# Refining a minibinder against a PIN family toxin

The surface covered by the binder was mostly helical, with exposed nonpolar side chains bordered by charged and polar ones. It belonged to a putative PIN family toxin component of a toxin-antitoxin system from Bacillaceae.

Target sequence: MKLVVDSSTIIRGLFRKFTEPAYIVDRIADNSYQLLMTEEMAKELLIAIYIACRAAKLDESSTKKYLRAIATFTLAAQKVKIRTKFTSCSDPDDNMFIECAINGKAKYCISSDPSIYTIKSYCKNQHELNLIKDIDFFNPEKFYEHITKVKK

Starting binder sequence: MKKRLRRLIKAFLLILIEQKNGREIDEDDPEFEEYYEEVDEYSDDEEEVDIEELEELIREIWGE

Folding the sequences together gives this model.
């Protein structure tokens, strides 16, 4: 099962246990789910953790430890090359996640960001709607409910 | 700095402070505000950061 997961969900899943994001990350780590990523997505994660480590006043050794943990997690991902662009996200910075899902042929795209998980309800570009028609968009909580059939 | 990247840095920073201090904090905590002020200062010096070294690391893992 191929999926895209936004950066904030990856962070939550790696560092906060017993959550829906943690379930998703654990299924990626045990090879139950195939994560899809682009270089741009990986760069965003690495830059963000580096700056956060500097702001938290962590020493170089601790900073490298966190960088290596993130880099190691991204090794589980299948690398996606972007050939088909997507432009319809209300936040243009979010388009890269949907582009990754299109070009990697993801079944699921997981994000807590409304710009991403509500894309089918507001996208007016019919060509781009056709590109994403077979991709299911969820936030982490709804994804967990969907795949485990847990009633709210 | 991109708005999306800034939000992501904030999320990481909260987790790192929690792990460092052994207690949860939120965005309204005065301690968080002190750490987050350094993010603004750091992002102004973003080009001084060895971003090229980070990009090389990405290329070593991803670019081949």
């Amino acid at each position: 099962m191929k999926l895209v997961v936004d950066s904030s969900t990856i962070i939550r899943g790696l560092f906060r246990k017993f959550t829906e994001p943690a379930y998703i990350v654990d299924r990626i780590a045990d090879n139950s789910y195939q994560l899809l990523m682009t270089e741009e997505m990986a760069k965003e994660l690495l830059i963000a953790i580096y700056i956060a480590c500097r702001a938290a006043k962590l020493d170089e050794s601790s900073t490298k430890k966190y960088l290596r943990a993130i880099a190691t997690f991204t090794l589980a991902a299948q690398k996606v090359k972007i050939r088909t662009k997507f432009t319809s996200c209300s936040d243009p910075d979010d388009n890269m996640f949907i582009e990754c899902a299109i070009n990697g042929k993801a079944k699921y795209c997981i994000s807590s960001d409304p710009s991403i998980y509500t894309i089918k309800s507001y996208c007016k570009n019919q060509h781009e709607l056709n590109l994403i028609k077979d991709i299911d968009f969820f936030n982490p909580e709804k994804f967990y409910e969907h795949i485990t059939k847990v009633k709210k | 700095m991109k708005k999306r990247l800034r939000r992501l840095i904030k999320a990481f920073l909260l987790i790192l402070i929690e792990q460092k201090n052994g207690r949860e904090i939120d965005e309204d905590d005065p301690e968080f505000e002190e750490y987050y002020e350094e993010v603004d200062e750091y992002s102004d010096d973003e080009e001084e950061v060895d971003i090229e070294e980070l990009e090389e690391l990405i290329r070593e893992i991803w670019g081949e």

All structures and effects on binding described here were computed rather than measured.

The 64-residue binder laid its first helix across target Ile11, Phe15, Ala48 and Ala52. Its second helix reached target Lys57, and its third ran from target Tyr50 toward Thr74. Each candidate was made from the best design so far, called the template, and compared with it. Every replacement was in the binder.

## The two main contact helices

The first candidate carried Leu54Ile and Ile58Tyr, and its predicted affinity held about steady. In the third helix, the branched Ile54 stayed against target Ile47 and Tyr50 but exchanged Leu67 for Leu46. Binder Tyr58 met target Glu39, Lys43 and Leu46, as isoleucine had. Much the same surface remained covered, and the starting design stayed the template.

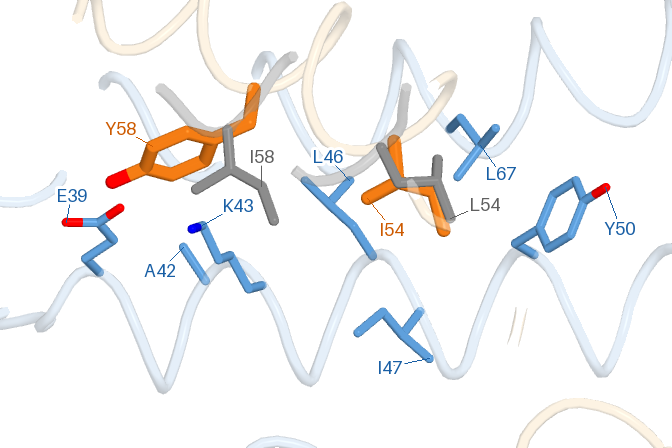
Leu54Ile and Ile58Tyr, with old side chains in gray, new ones in orange and target residues, including Lys43, Leu46 and Tyr50, in blue. Throughout, dashed lines are the polar contacts of just the one model drawn; the text goes by what most predictions agree on, which may be fewer bonds.

Ala11Glu with Val49Glu seemed to enhance affinity in the model. In the first helix, Ala11 had lacked a steady partner, whereas glutamate formed a hydrogen bond with target Ser8 and a salt bridge with Arg12. In the third helix, Glu49 gave up valine's contact with target Tyr50, but binder Asp50 settled against that ring and paired with target Arg54. The new charge pairs plausibly helped, though neither replacement was tested alone. Both entered the template.

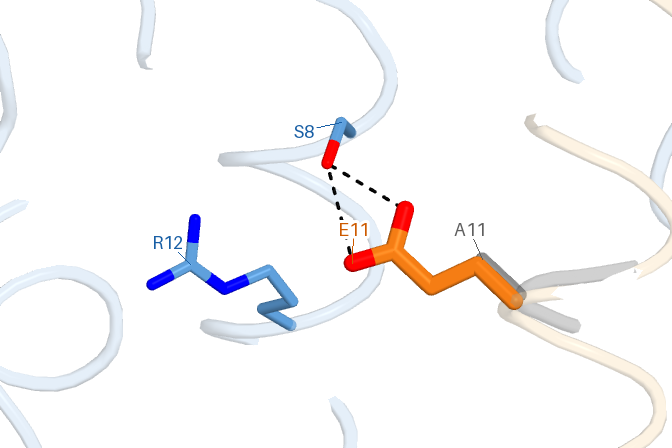
Ala11Glu beside target Ser8 and Arg12.

Were the binder to take on Ile15Gly and Tyr42Phe, the predicted result would be a large loss of binding. Phe42, in a loop, kept tyrosine's contacts with target Ile51 and Arg54. Gly15, in the first helix, only grazed target Phe15 and Arg16, where isoleucine had rested, and binder Glu11 lost its polar bonds. Glycine removes packing surface and tends to loosen helices, making it the likelier cause. The template was kept.

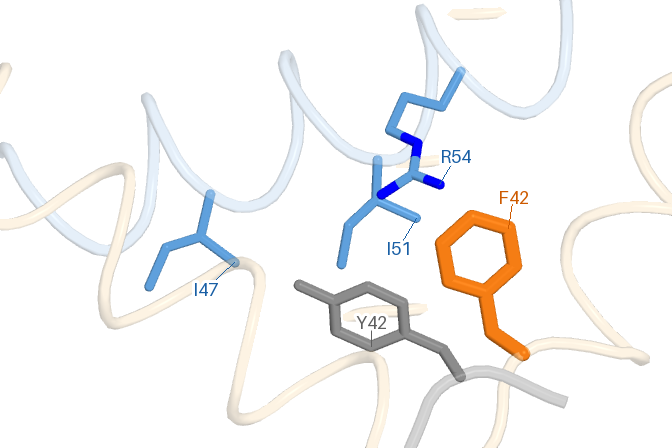
Tyr42Phe with target Ile47, Ile51 and Arg54.

Lys2Gly with Ile58Tyr, compared with the template, was predicted to preserve affinity. Near the binder's amino terminus, glycine gave up a salt bridge to target Asp93. Binder Tyr58 added a hydrogen bond to target Glu39 and contact with Ala42. These effects may have cancelled, or each may have been small. Neither replacement was carried forward.

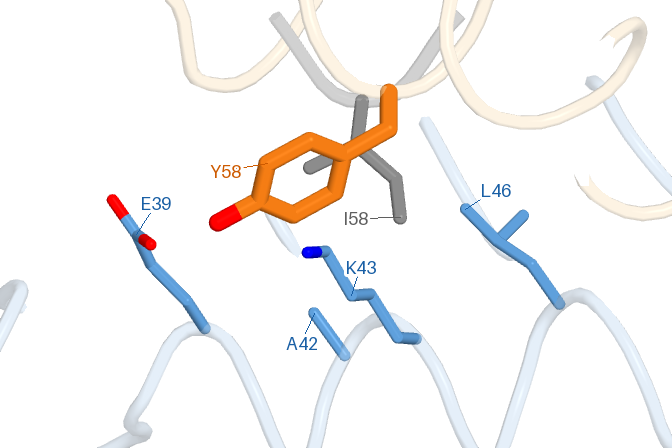
Ile58Tyr among target Glu39, Ala42, Lys43 and Leu46.

## The middle of the third helix

For Glu55Met with Leu57Phe, the computed consequence for complex formation was a gain. Met55 traded a salt bridge with target Lys43 for packing against Lys43 and Glu39, whose charged tips sit on nonpolar stems. Binder Leu57 had hardly reached target Leu67, while the larger phenylalanine lay against both Leu67 and Arg68. Broader nonpolar contact probably outweighed the lost charge pair, although the share of each replacement was unknown. This candidate became the template.

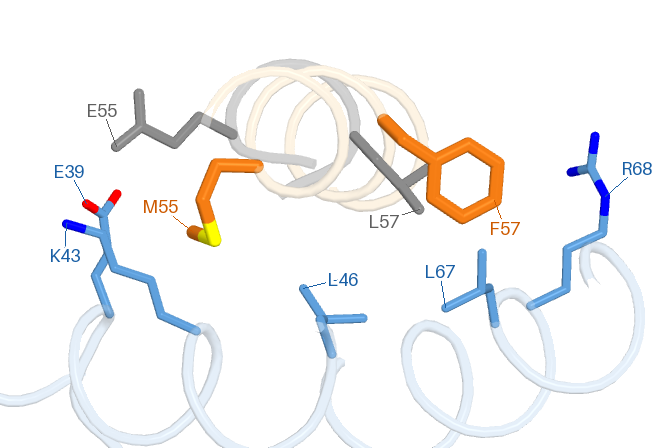
Glu55Met and Leu57Phe near target Glu39, Lys43, Leu67 and Arg68.

The binder was next modified through Glu48Val and Leu54Val, and its predicted affinity fell. Binder position 48 had no lasting target contact in either form. The shorter Val54 retained target Leu46 and Tyr50 but let go of Ile47 and Leu67. Since isoleucine had been tolerated there earlier, the site appeared to need more bulk than valine offered. The pair was dropped.

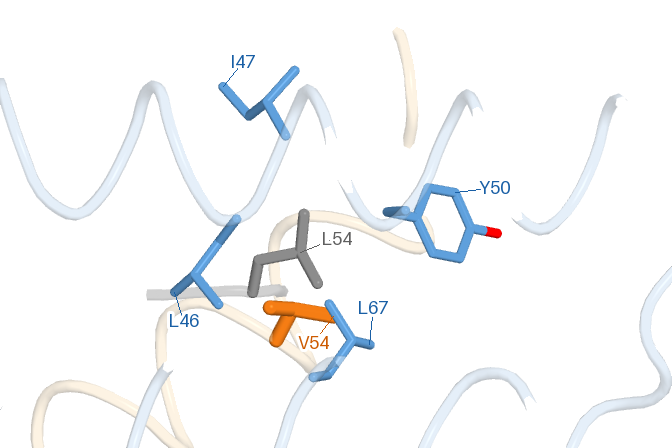
Leu54Val with target Leu46, Ile47, Tyr50 and Leu67.

## The nonpolar faces of the helices

Phe12Ala with Tyr42Ser seemed to diminish modelled affinity. Binder Phe12, central to the first helix, had spanned target Ile11, Phe15, Ile49, Ala52 and Tyr66, and alanine reached only Ile11. Binder Ser42 lost target Arg54 and merely brushed Ile51. Removing both rings presumably left nonpolar surface poorly covered, and the template stood.

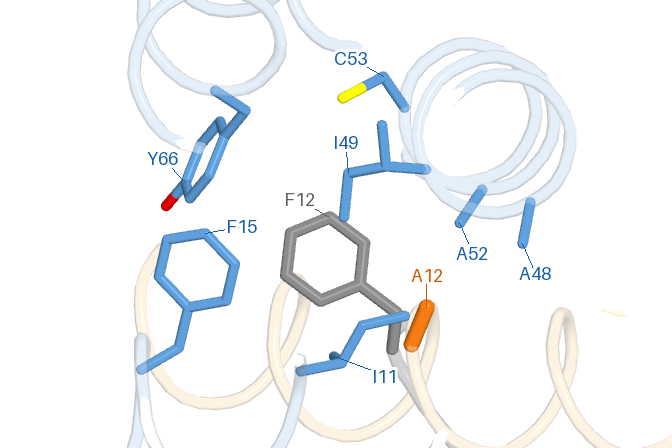
Phe12Ala amid target residues including Ile11, Phe15, Ile49 and Tyr66.

With Ile15Ala and Ile58Phe, the expected result was a loss of binding. Ala15 still touched target Phe15 but no longer Arg16, and binder Glu11 lost its salt bridge to target Arg12. Binder Phe58 kept target Leu46 while exchanging Ala71 for Ala42 and Thr74. As with glycine, shrinking binder position 15 may have unsettled the neighboring charge pair. Neither replacement was adopted.

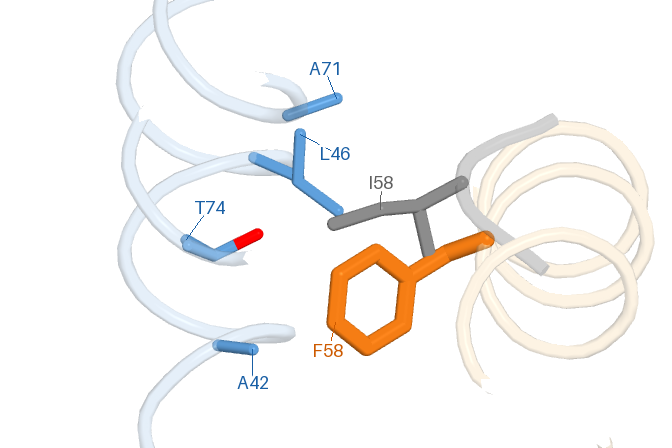
Ile58Phe beside target Ala42, Leu46, Ala71 and Thr74.

Ile9Val with Ile58Phe was predicted to leave affinity close to the template's. In the first helix, Val9 retained isoleucine's contacts with target Ala48, Ile51 and Ala52. Binder Phe58 again met target Ala42, Leu46 and Thr74. The ring could apparently be accommodated, which cast suspicion on Ile15Ala in the preceding candidate. The template did not change.

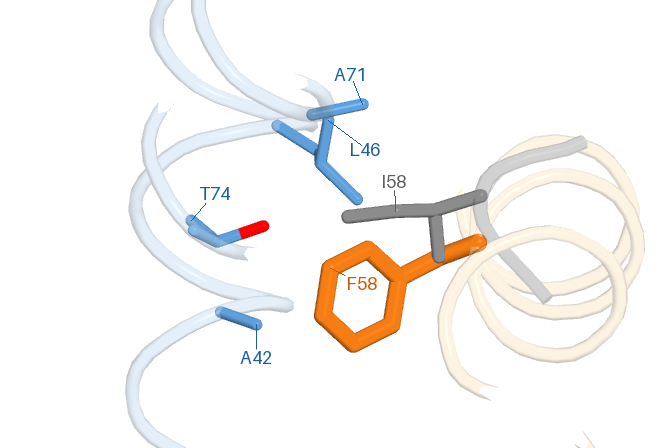
Ile58Phe with target Ala42, Leu46, Ala71 and Thr74.

## The far ends of the contact helices

Leu14Glu and Trp62Phe together brought a large predicted loss in complex formation. Binder position 14 had no steady target partner before or after. Binder Trp62 had rested against target Ala42, Thr74, Leu75 and Lys79, with a hydrogen bond to Thr74. Phenylalanine, smaller and lacking the ring nitrogen, reached only target Ala71 and Leu75. Losing that anchor probably mattered, though a new charge at position 14 might also have disturbed the binder's own fold. Both were discarded.

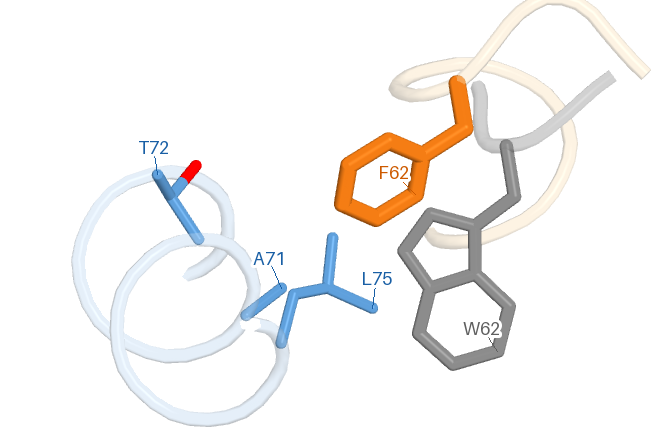
Trp62Phe near target Ala71, Thr72 and Leu75, with the old binder laid onto the new pose.

Another candidate combined Leu16Pro with Trp62Phe, and its computed affinity fell. Late in the first helix, Pro16 kept target Cys53 and Ala56 but lost Ala52, Leu58 and Tyr66. Proline also lacks the backbone hydrogen bond donor that a helix uses. Binder Phe62 again had no bond to target Thr74, so either replacement could have contributed. The template was retained.

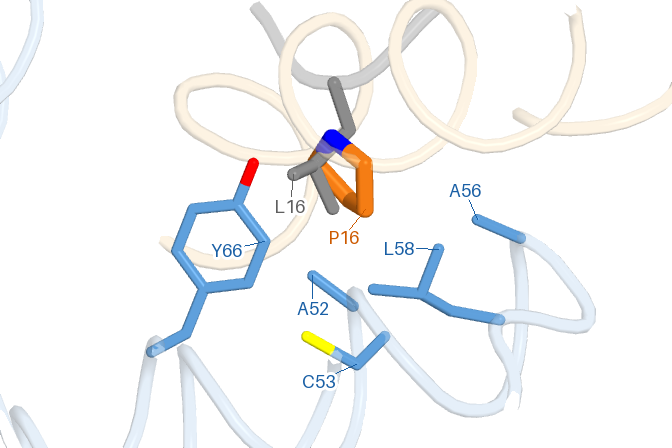
Leu16Pro among target Ala52, Cys53, Ala56, Leu58 and Tyr66.

## The polar rim and neighboring packing

Glu11Ile with Phe12Tyr appeared to diminish affinity in the prediction. Binder Ile11 lay against target Ser8 and Arg12 but could form neither of glutamate's polar bonds. Binder Tyr12 gained target Ala48 while losing Phe15 and Tyr66. Removing a charge from a polar site while adding a hydroxyl to a largely nonpolar one may have mismatched both, and neither change was kept.

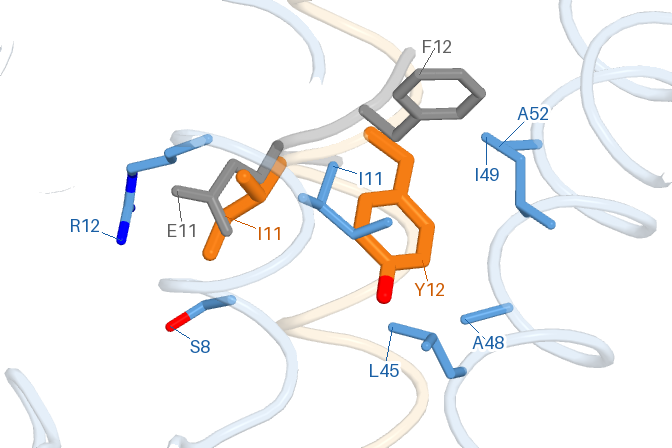
Phe12Tyr and Glu11Ile near target Ser8, Ile11, Arg12, Ile49 and Ala52.

Were Glu38Asn and Ile58Phe introduced, binding would be expected to weaken. In the second helix, Asn38 exchanged a salt bridge with target Lys57 for packing and a backbone hydrogen bond at Ala55. Binder Phe58 touched only target Leu46 this time, and salt bridges to target Asp93 and Arg54 also disappeared. Poorer charge pairing was one plausible cause, and a poorly seated ring another. The template remained.

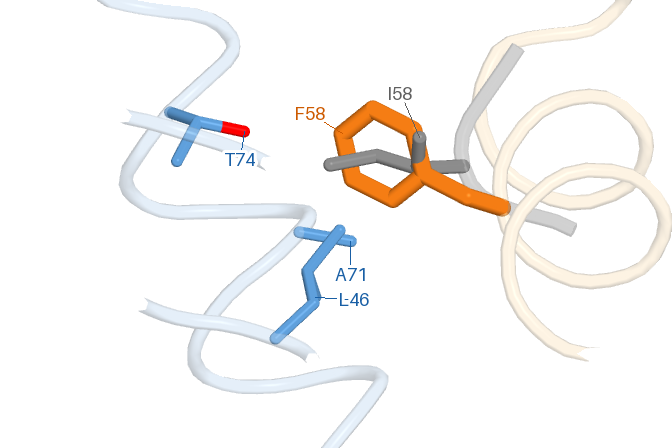
Ile58Phe near target Leu46, Ala71 and Thr74.

Glu11Leu with Ile15Asp, set against the template, was predicted to preserve affinity. Binder Leu11 surrendered glutamate's polar bonds and rested on target Ile11 and Arg12. One helical turn along, Asp15 left target Phe15 but formed salt bridges with Arg12 and Arg16. The acid had in effect moved, suggesting that this basic patch could be served from either binder position. With no clear gain, the template stayed.

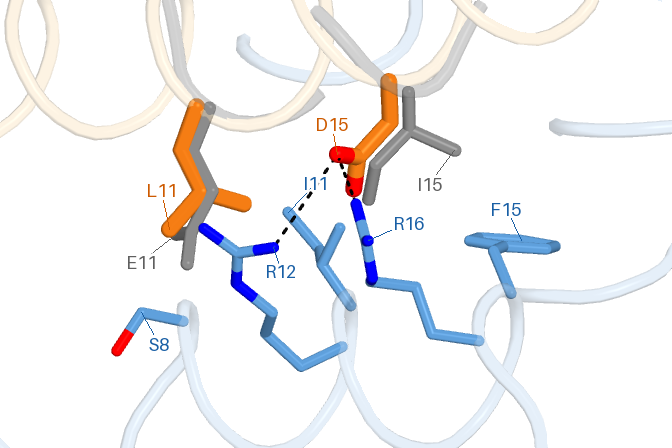
Glu11Leu and Ile15Asp with target Ser8, Ile11, Arg12, Phe15 and Arg16.

For Ile15Gly with Ile51Ser, the modelled consequence was weaker binding. Gly15 lost target Arg16 and scarcely met Phe15, offering none of aspartate's compensating charge. In the third helix, Ser51 only skimmed target Lys43 and Ile47, which isoleucine had covered. Lost packing at either site could have accounted for the decline, and the candidate was set aside.

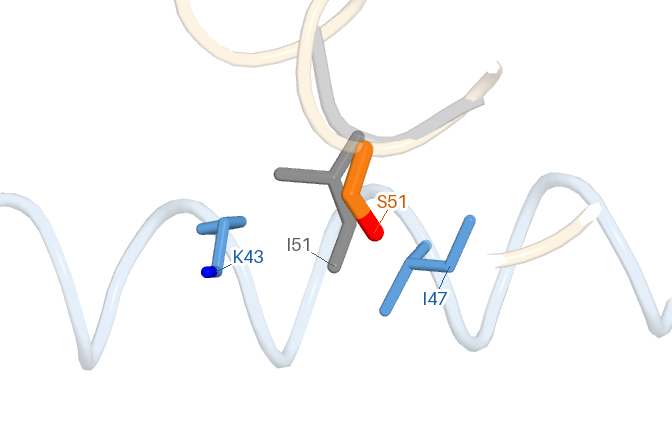
Ile51Ser beside target Lys43 and Ile47.

## The patches around target Ala55 and Leu75

The binder was modified through Leu13Arg and Ile61Leu, and its predicted affinity fell sharply. Binder Leu13 had covered target Ala55 and Ala56, while binder Ile61 had rested on target Ala71 and Leu75. The new complex could not be modelled reliably, so contacts could not explain the result. A long, charged arginine might suit an alanine patch poorly, but that remained conjecture. Neither replacement went forward.

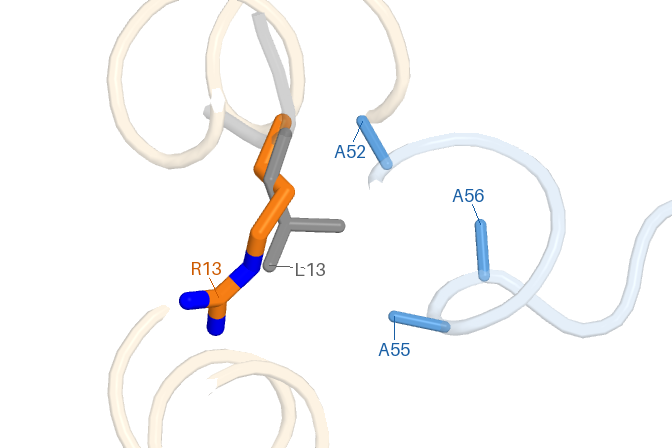
Leu13Arg with target Ala52, Ala55 and Ala56.

Glu11Ala with Trp62Phe seemed to reduce computed affinity. Binder Ala11 lost the bonds to target Ser8 and Arg12, with no acid at binder position 15 to take over. Binder Phe62 once more touched target Ala71 and Leu75 without bonding to Thr74. Both contact helices had lost polar attachments, a likely reason for the decline, and the template was unchanged.

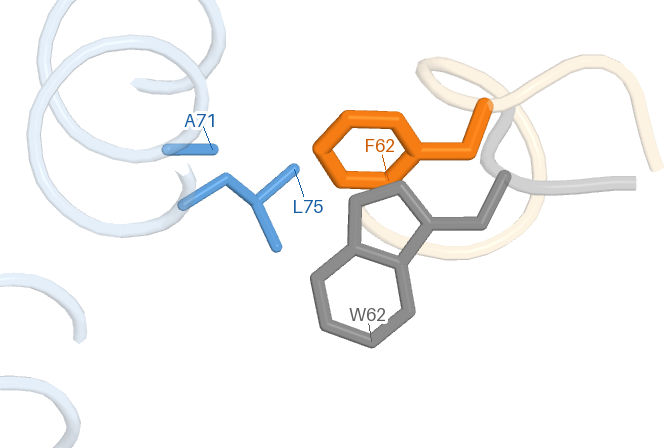
Trp62Phe beside target Ala71 and Leu75, with the old binder superimposed on the new pose.

## The whole interface

The best design carried Ala11Glu, Val49Glu, Glu55Met and Leu57Phe. It was predicted to bind far better than the starting design, and its interface was modelled with confidence.

Final binder sequence: MKKRLRRLIKEFLLILIEQKNGREIDEDDPEFEEYYEEVDEYSDDEEEEDIEELMEFIREIWGE

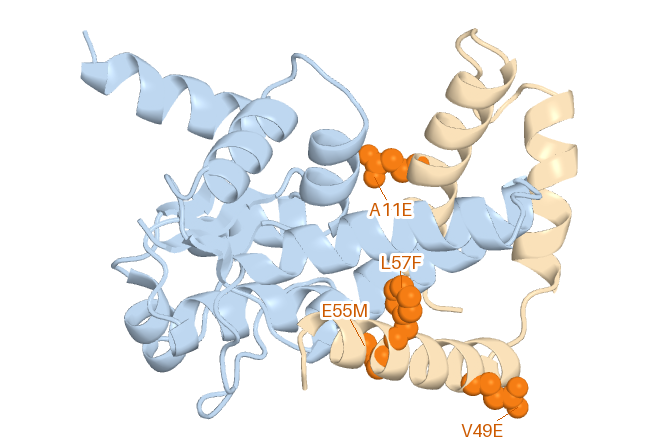
The final complex, with the target in pale blue, the binder in pale orange and side chains that differ from the start as orange spheres.

Along the binder's first helix, the predictions favored a nonpolar face built around Phe12, Leu13 and Leu16, with isoleucine or valine at position 9. They also favored an acid within reach of target Arg12, supplied by binder Glu11 or, in one candidate, Asp15. Binder position 15 seemed to need either packing bulk or that negative charge. Around the edge, binder Arg4 paired with target Glu44 and Asp94, and binder acids met target Arg16, Arg54 and Lys57.

Along the third helix, the predictions favored leucine or isoleucine at position 54, Met55 together with Phe57, and tryptophan at position 62. Every candidate with Phe62 fared worse, although that replacement was never tested alone. Position 58 could accept an aromatic ring but showed no benefit from one.

Because replacements came in pairs, these preferences remained inferences. Taken together, the predictions argued against shrinking well-packed side chains, putting glycine or proline in the first helix, and leaving target Arg12 without an acidic partner.